# Fitting a helical minibinder to an Entamoeba thioredoxin

The target, a putative H-type thioredoxin from Entamoeba, posed a problem of mixed chemistry. Its largely helical site placed nonpolar side chains among lysines, arginines and acids, so a binder had to cover hydrophobic surface without leaving charged groups cut off from both water and partners.

The target sequence: MTLPLNTTNLEELKEKIATGVAVVQFHATWCKDCINVRPLYRKLITEAPSTTYLDIDIDKAPELKKIYQIVHVPTFILYHNGQELKRIIEPKYDELESFMGEVSKL

The starting binder, 90 residues long: NSADYMRERERFARDAMEEAKESPEIMEDVLEAIRNHNKDYKKTPKKKRSKKLREAMKLQKKALKVAKEKYKDDPELVKKIDDVLKELNQ

Predicted complex (target, then binder):
Amino acid sequence: MTLPLNTTNLEELKEKIATGVAVVQFHATWCKDCINVRPLYRKLITEAPSTTYLDIDIDKAPELKKIYQIVHVPTFILYHNGQELKRIIEPKYDELESFMGEVSKL
Amino acid sequence: NSADYMRERERFARDAMEEAKESPEIMEDVLEAIRNHNKDYKKTPKKKRSKKLREAMKLQKKALKVAKEKYKDDPELVKKIDDVLKELNQ
Repeated sequence: MTLPLNTTNLEELKEKIATGVAVVQFHATWCKDCINVRPLYRKLITEAPSTTYLDIDIDKAPELKKIYQIVHVPTFILYHNGQELKRIIEPKYDELESFMGEVSKL
Repeated sequence: NSADYMRERERFARDAMEEAKESPEIMEDVLEAIRNHNKDYKKTPKKKRSKKLREAMKLQKKALKVAKEKYKDDPELVKKIDDVLKELNQ
């Protein structure tokens, strides 16, 4: 079972996204949309298990929130070899599925 | 809008609940989401609760009972499932 790595550390985040395919989720514990989407996200992760997954709680990592310009949660960002390819913000279920489908093709 | 909400509720009850049977971590995420769904349901006036919404909530409750049996050897998770079931019955 692939589980996202929780991090608040910029250097760890940069290291983990530097090579290969990674998805970073910015979330918050008070965010109902984050909570509601999490089971679908966890299911979709099992369909792309070779991808690196990171979770960042914006309240625990306010510097990362600022650096990555996160205004709304949940926000999901797709990286490939350290380059941001796409981000989706407050996605509907269909949008998150499409996003993860793009992940699996890399 | 309410049509999108209902589609997401139906998908949750069908798909996420099935995956939760395979992983305690997914089950914990599902429990938290069900608590949110129940809070929204309780805030919805009874006359505005559609038939599909009532059925989705009942399906979640039934699925939790099945999951409780699946995870019977994990007493900490069973307690979490029971706490949510009690909330649904209130």

All complexes described here were modeled, and all binding outcomes were predicted from those models, not measured. Each trial made one replacement in the current lead, meaning the best design so far, which at first was the starting binder.

## The charged border and the binder's connecting loop

Trial 1 made the replacement R11N in the binder's first helix, where R11 lay against target Y93 and formed salt bridges with target D94 and E97. The binder with R11N was a weaker predicted hit than the current lead. It could not be placed reliably on the target. Asparagine, short and neutral, probably could not stand in for arginine at those acids.

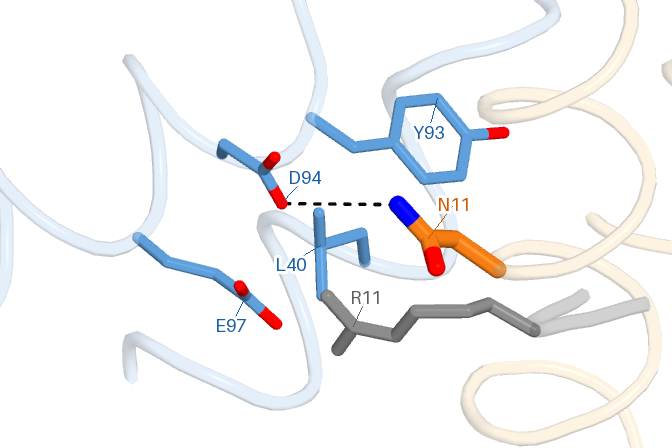
R11N is shown with target L40, Y93, D94 and E97, with the old side chain gray, the new one orange and target residues blue, as in all close-ups. Throughout, dashed lines are the polar contacts of just the one model drawn; some don't hold up in repeat predictions, and the text doesn't count them.

In trial 2, the binder was altered by S23K, at a loop serine that only grazed target M1. Its predicted grip loosened. No dependable pose emerged, although the added positive charge may have been unwelcome near target R42 and K43.

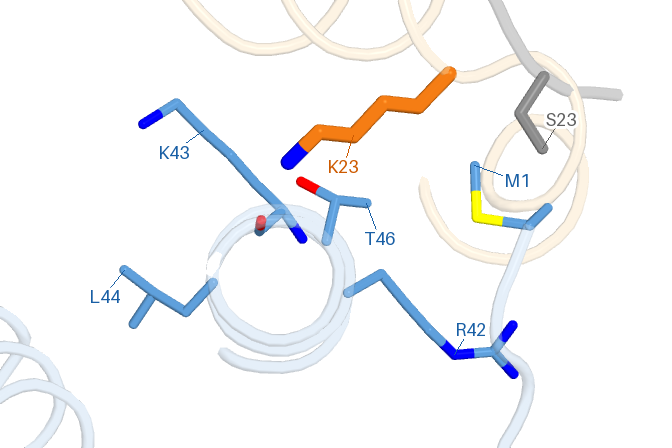
S23K is laid onto the earlier design's pose, beside target M1, R42, K43, L44 and T46.

Trial 3 put E25L into the binder's second helix, where E25 brushed target R42. Computed affinity fell, and the binding geometry became uncertain. Because charges attract across a gap, the glutamate may have helped despite its marginal contact.

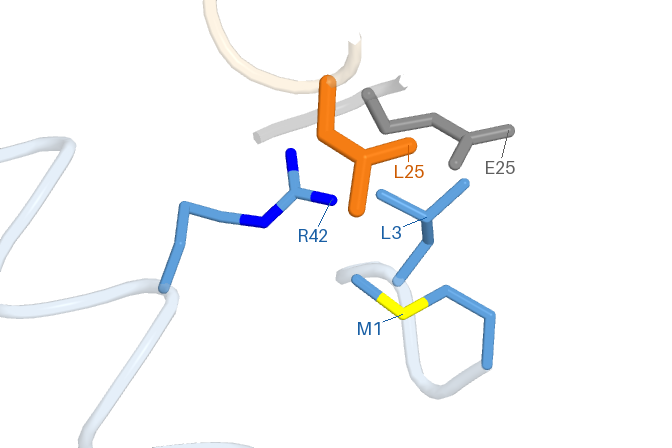
E25L is shown with target M1, L3 and R42.

Trial 4 tested E32W. Binder E32 rested on target I35 and formed a salt bridge with target R38. Relative to the current lead, the replacement weakened the modeled association. The variant had no trustworthy pose, and either the lost charge or the bulky indole could have been responsible.

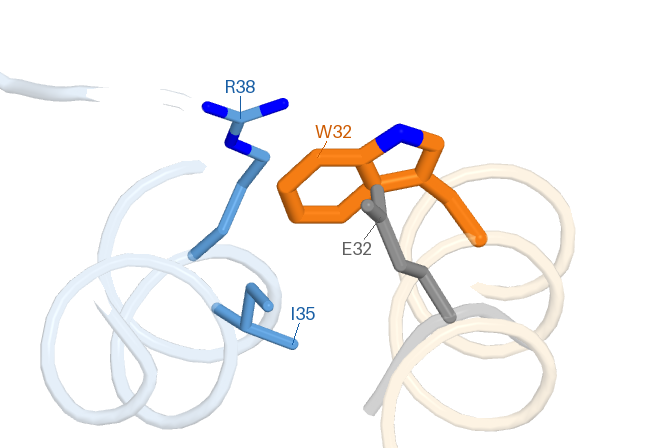
E32W appears beside target I35 and R38.

Trial 5, D29Q, replaced a binder aspartate that contacted target R38, P39 and R42 and paired its charge with R42. The predicted interface was worse than that of the current lead. The new contacts could not be assigned, but a neutral amide cannot form a salt bridge, which plausibly accounted for the decline.

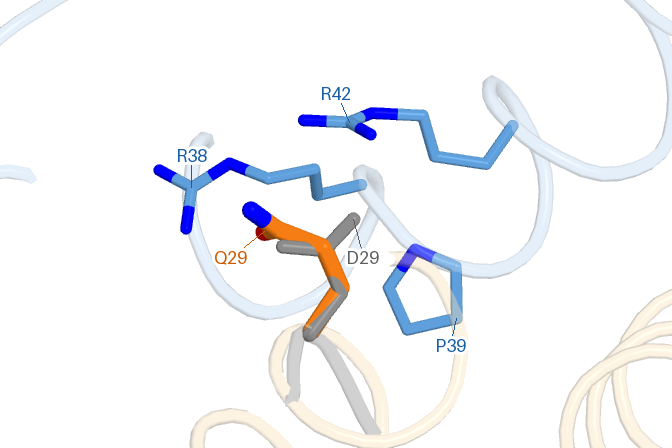
D29Q is laid onto the earlier design's pose, with target R38, P39 and R42.

Trial 6 made S23Y, at the binder loop serine that skimmed target M1. This rendered the binder neither more nor less potent in prediction, and the starting design remained the current lead. The tyrosine settled against target M1 and T46, while binder D29 lost contact with target P39, so gain and loss may have cancelled. Tolerance of this large ring suggested that lysine's problem had been charge more than size.

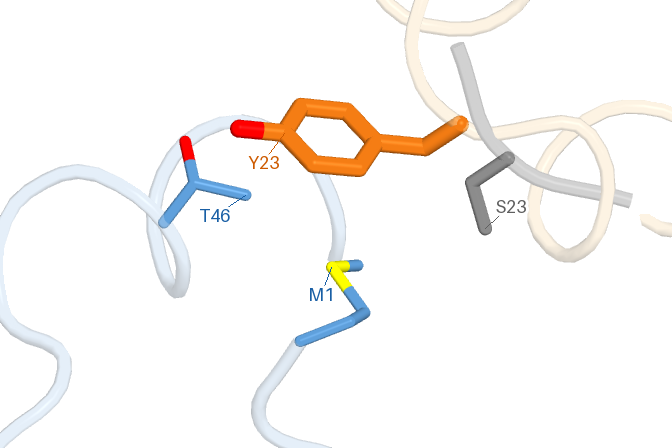
S23Y is shown with target M1 and T46.

## Polar contacts around target Y93, K32 and N36

Trial 7 shortened an acid in the binder's first helix with E8D. E8 lay against target Y93 and hydrogen-bonded to its backbone. The binder with E8D was a stronger predicted hit and became the current lead. Aspartate kept the same interactions, so the contacts alone did not explain the gain. A shorter side chain may have paid less entropy to hold the hydrogen bond.

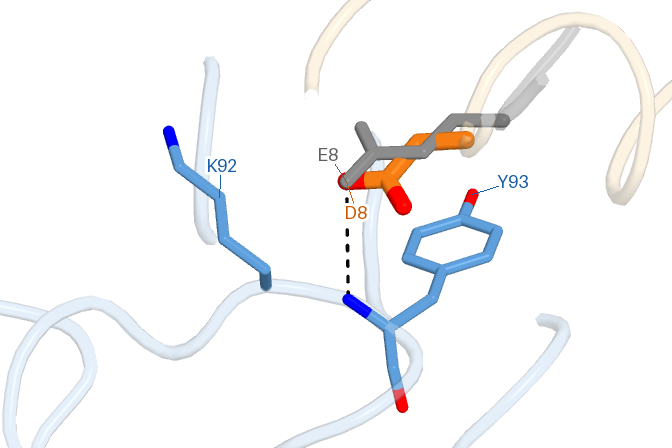
E8D appears with target K92 and Y93.

In trial 8, D40E lengthened an acid in the binder's second helix that formed a salt bridge with target K32. The modeled grip loosened. Glutamate retained the bridge and even added packing against K32, which left the decline without an evident structural cause. More contact did not guarantee a better prediction.

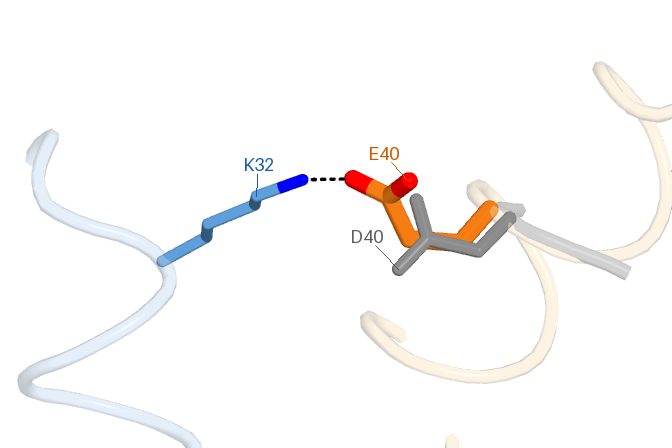
D40E is shown beside target K32.

Trial 9 introduced H37T at a binder histidine that made only glancing contact with target N36. Predicted affinity fell sharply, and the variant had no well-defined placement. So light a contact did not explain so large an effect, although threonine's modest helix propensity may have contributed.

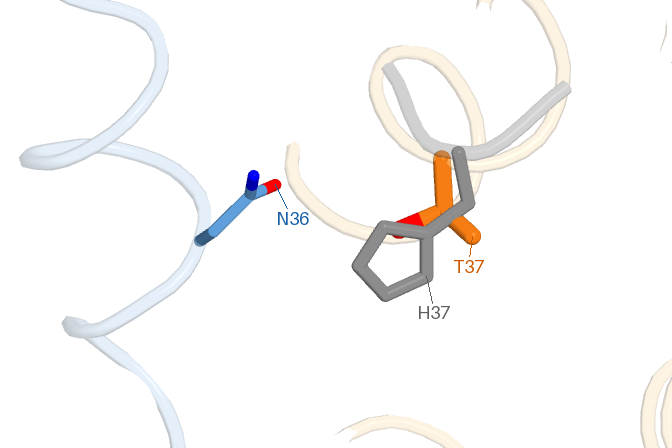
H37T is shown beside target N36.

Trial 10 tested R11Q, at the binder arginine that engaged target Y93, D94 and E97. Relative to the current lead, it greatly weakened the computed association. The complex could not be modeled with confidence. Glutamine reaches farther than asparagine but is also neutral, so both variants pointed to a need for arginine's charge, perhaps together with its length.

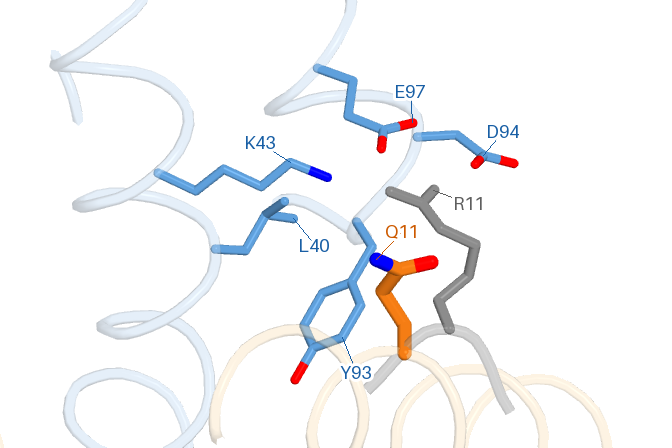
R11Q appears with target L40, K43, Y93, D94 and E97.

## The surface around target P39

Trial 11 made V30M in the binder's second helix, where valine sat against target P39. The predicted interface was worse than that of the current lead. No reliable pose showed where methionine went, but its longer chain may have been hard to accommodate against the rigid proline ring.

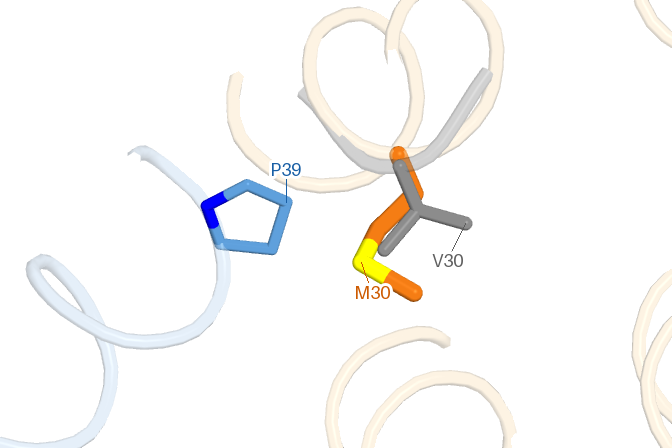
V30M is shown with target P39.

Trial 12, A33G, removed a binder methyl group that lay just within reach of target I35, N36 and P39. This rendered the binder far less potent in prediction. Its position on the target became uncertain. Glycine probably left a gap at the interface, and its flexibility may also have destabilized the helix.

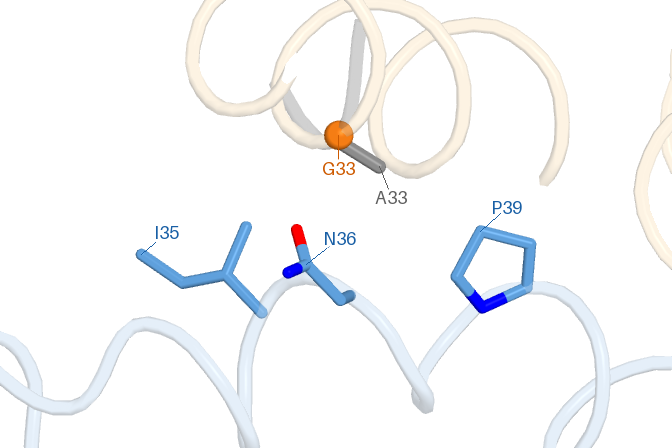
A33G is laid onto the earlier design's pose, beside target I35, N36 and P39.

Trial 13 replaced the same lightly engaged alanine through A33V. The resulting binder was a far stronger predicted hit and became the current lead, now carrying E8D/A33V. Valine packed against target I35, N36 and P39. Elsewhere, packing was lost between binder F12 and target P39, binder D29 and target R42, and binder E32 and target I35. The progression from glycine through alanine to valine suggested that filling this space mattered more than those contacts.

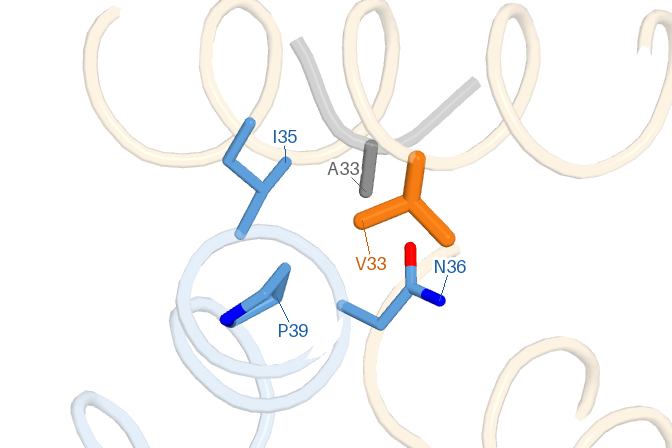
A33V is shown with target I35, N36 and P39.

In trial 14, the binder was altered by F12M, at a phenylalanine that in the current lead rested on target Y93. Its computed grip loosened greatly, and no convincing arrangement of the complex remained. Methionine is also hydrophobic, so the flat, rigid shape of the ring was probably what counted.

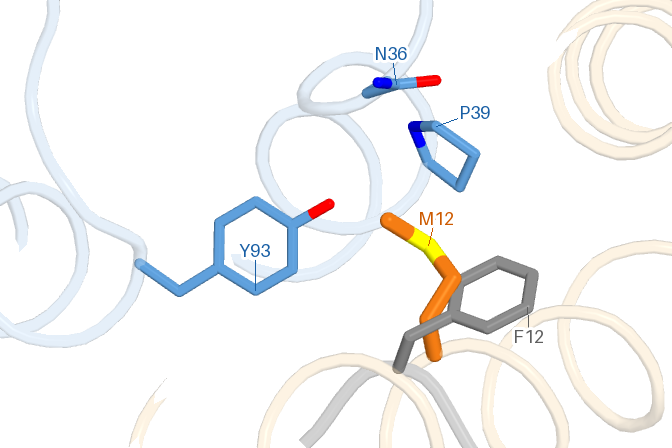
F12M appears with target N36, P39 and Y93.

## Contacts with target K43, Y93 and P39

Trial 15 put E19L into the binder's first helix, where glutamate lay along target K43 without forming a salt bridge. Predicted affinity rose, and E8D/E19L/A33V became the current lead. Leucine kept the K43 contact and also reached target P39. Binder E22 gained contact with target K43 and binder I26 with target P39, while binder A16 lost its contact with that proline. A nonpolar side chain probably suited both the proline ring and the hydrocarbon stem of the lysine.

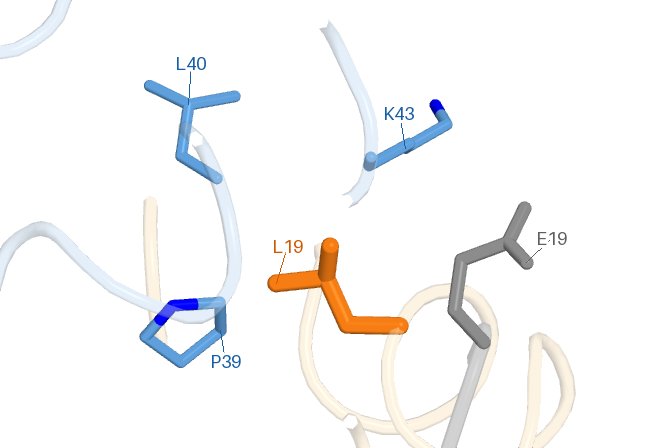
E19L is shown with target P39, L40 and K43.

Trial 16, E22A, trimmed the binder glutamate that now leaned on target K43. The replacement did not appreciably alter the predicted association and was not carried forward. Alanine made no persistent contact with the target, which suggested that the glutamate's contact had contributed little.

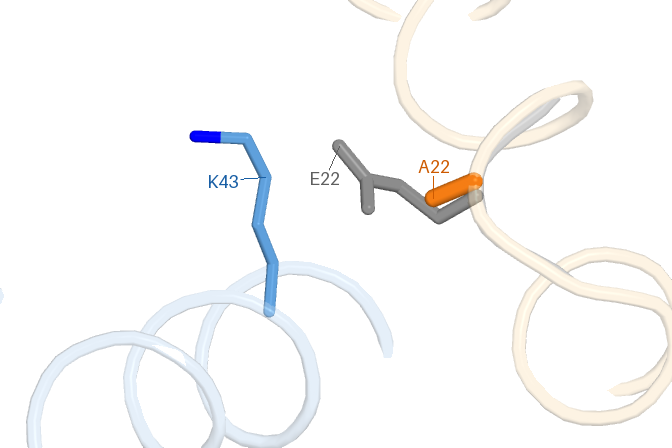
E22A appears beside target K43.

Trial 17 tested D8M, at the binder aspartate that touched target Y93 and hydrogen-bonded to its backbone. The modeled interface was worse than that of the current lead. Methionine kept the packing but lost the hydrogen bond. Farther away, binder E32 regained contact with target I35, and the binder's own K43 came close to the like-charged target K32. Binder N36 also lost its contact with target K32 and its hydrogen bond to target N36. The missing backbone bond was a likely cause, though these distant shifts could have shared in it.

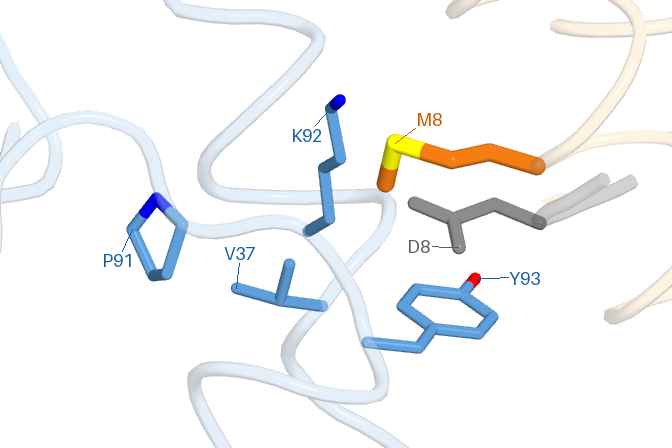
D8M is shown with target V37, P91, K92 and Y93.

Trial 18 made V30F, at the binder valine seated on target P39. This rendered the binder far less potent in prediction. Despite its size, phenylalanine hardly met P39, and binder I26 lost its contact with that proline, while binder E32 regained contact with target I35. Taken with V30M, this suggested that larger side chains did not fit at position 30.

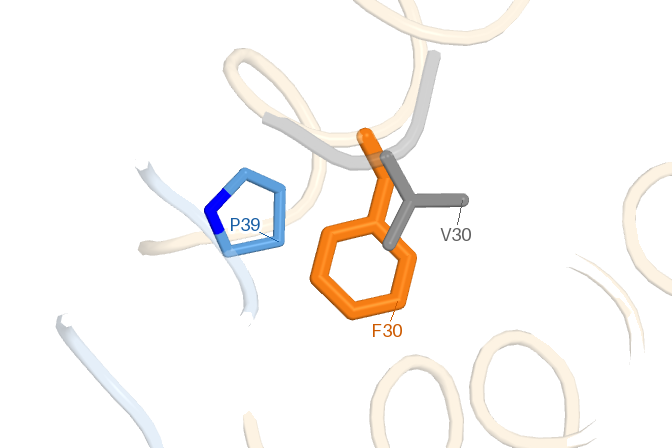
V30F is shown with target P39.

## The interface as a whole

The best design overall carried E8D/E19L/A33V. Its predicted binding was far better than that of the start, and its interface was modeled with confidence.

Its sequence: NSADYMRDRERFARDAMELAKESPEIMEDVLEVIRNHNKDYKKTPKKKRSKKLREAMKLQKKALKVAKEKYKDDPELVKKIDDVLKELNQ

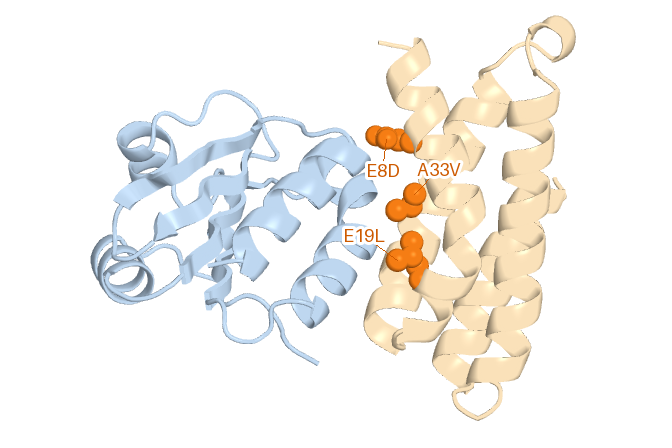
The whole final complex is shown with the target pale blue, the binder pale orange and the side chains that differ from the start as orange spheres.

The predictions favored a binder that surrounded target P39 with aliphatic side chains of suitable size: leucine at 19, valine at 30 and valine at 33, which also covered target I35 and N36. Binder I26 joined this cluster but was never varied. At target Y93, they favored an aromatic ring at binder position 12, a short hydrogen-bonding aspartate at 8, and an arginine at 11 that reached target D94 and E97.

Along the basic border, the models preferred aspartates at binder positions 29 and 40, paired with target R42 and K32 respectively. They also favored keeping binder E25, E32 and H37, although none was among the final design's main contacts. Alanine at 22 and tyrosine at 23 were tolerated. The changes to avoid, by these predictions, were neutral replacements at binder positions 8, 11 and 29, a lysine at 23, extra bulk at 30, glycine at 33 and a longer acid at 40.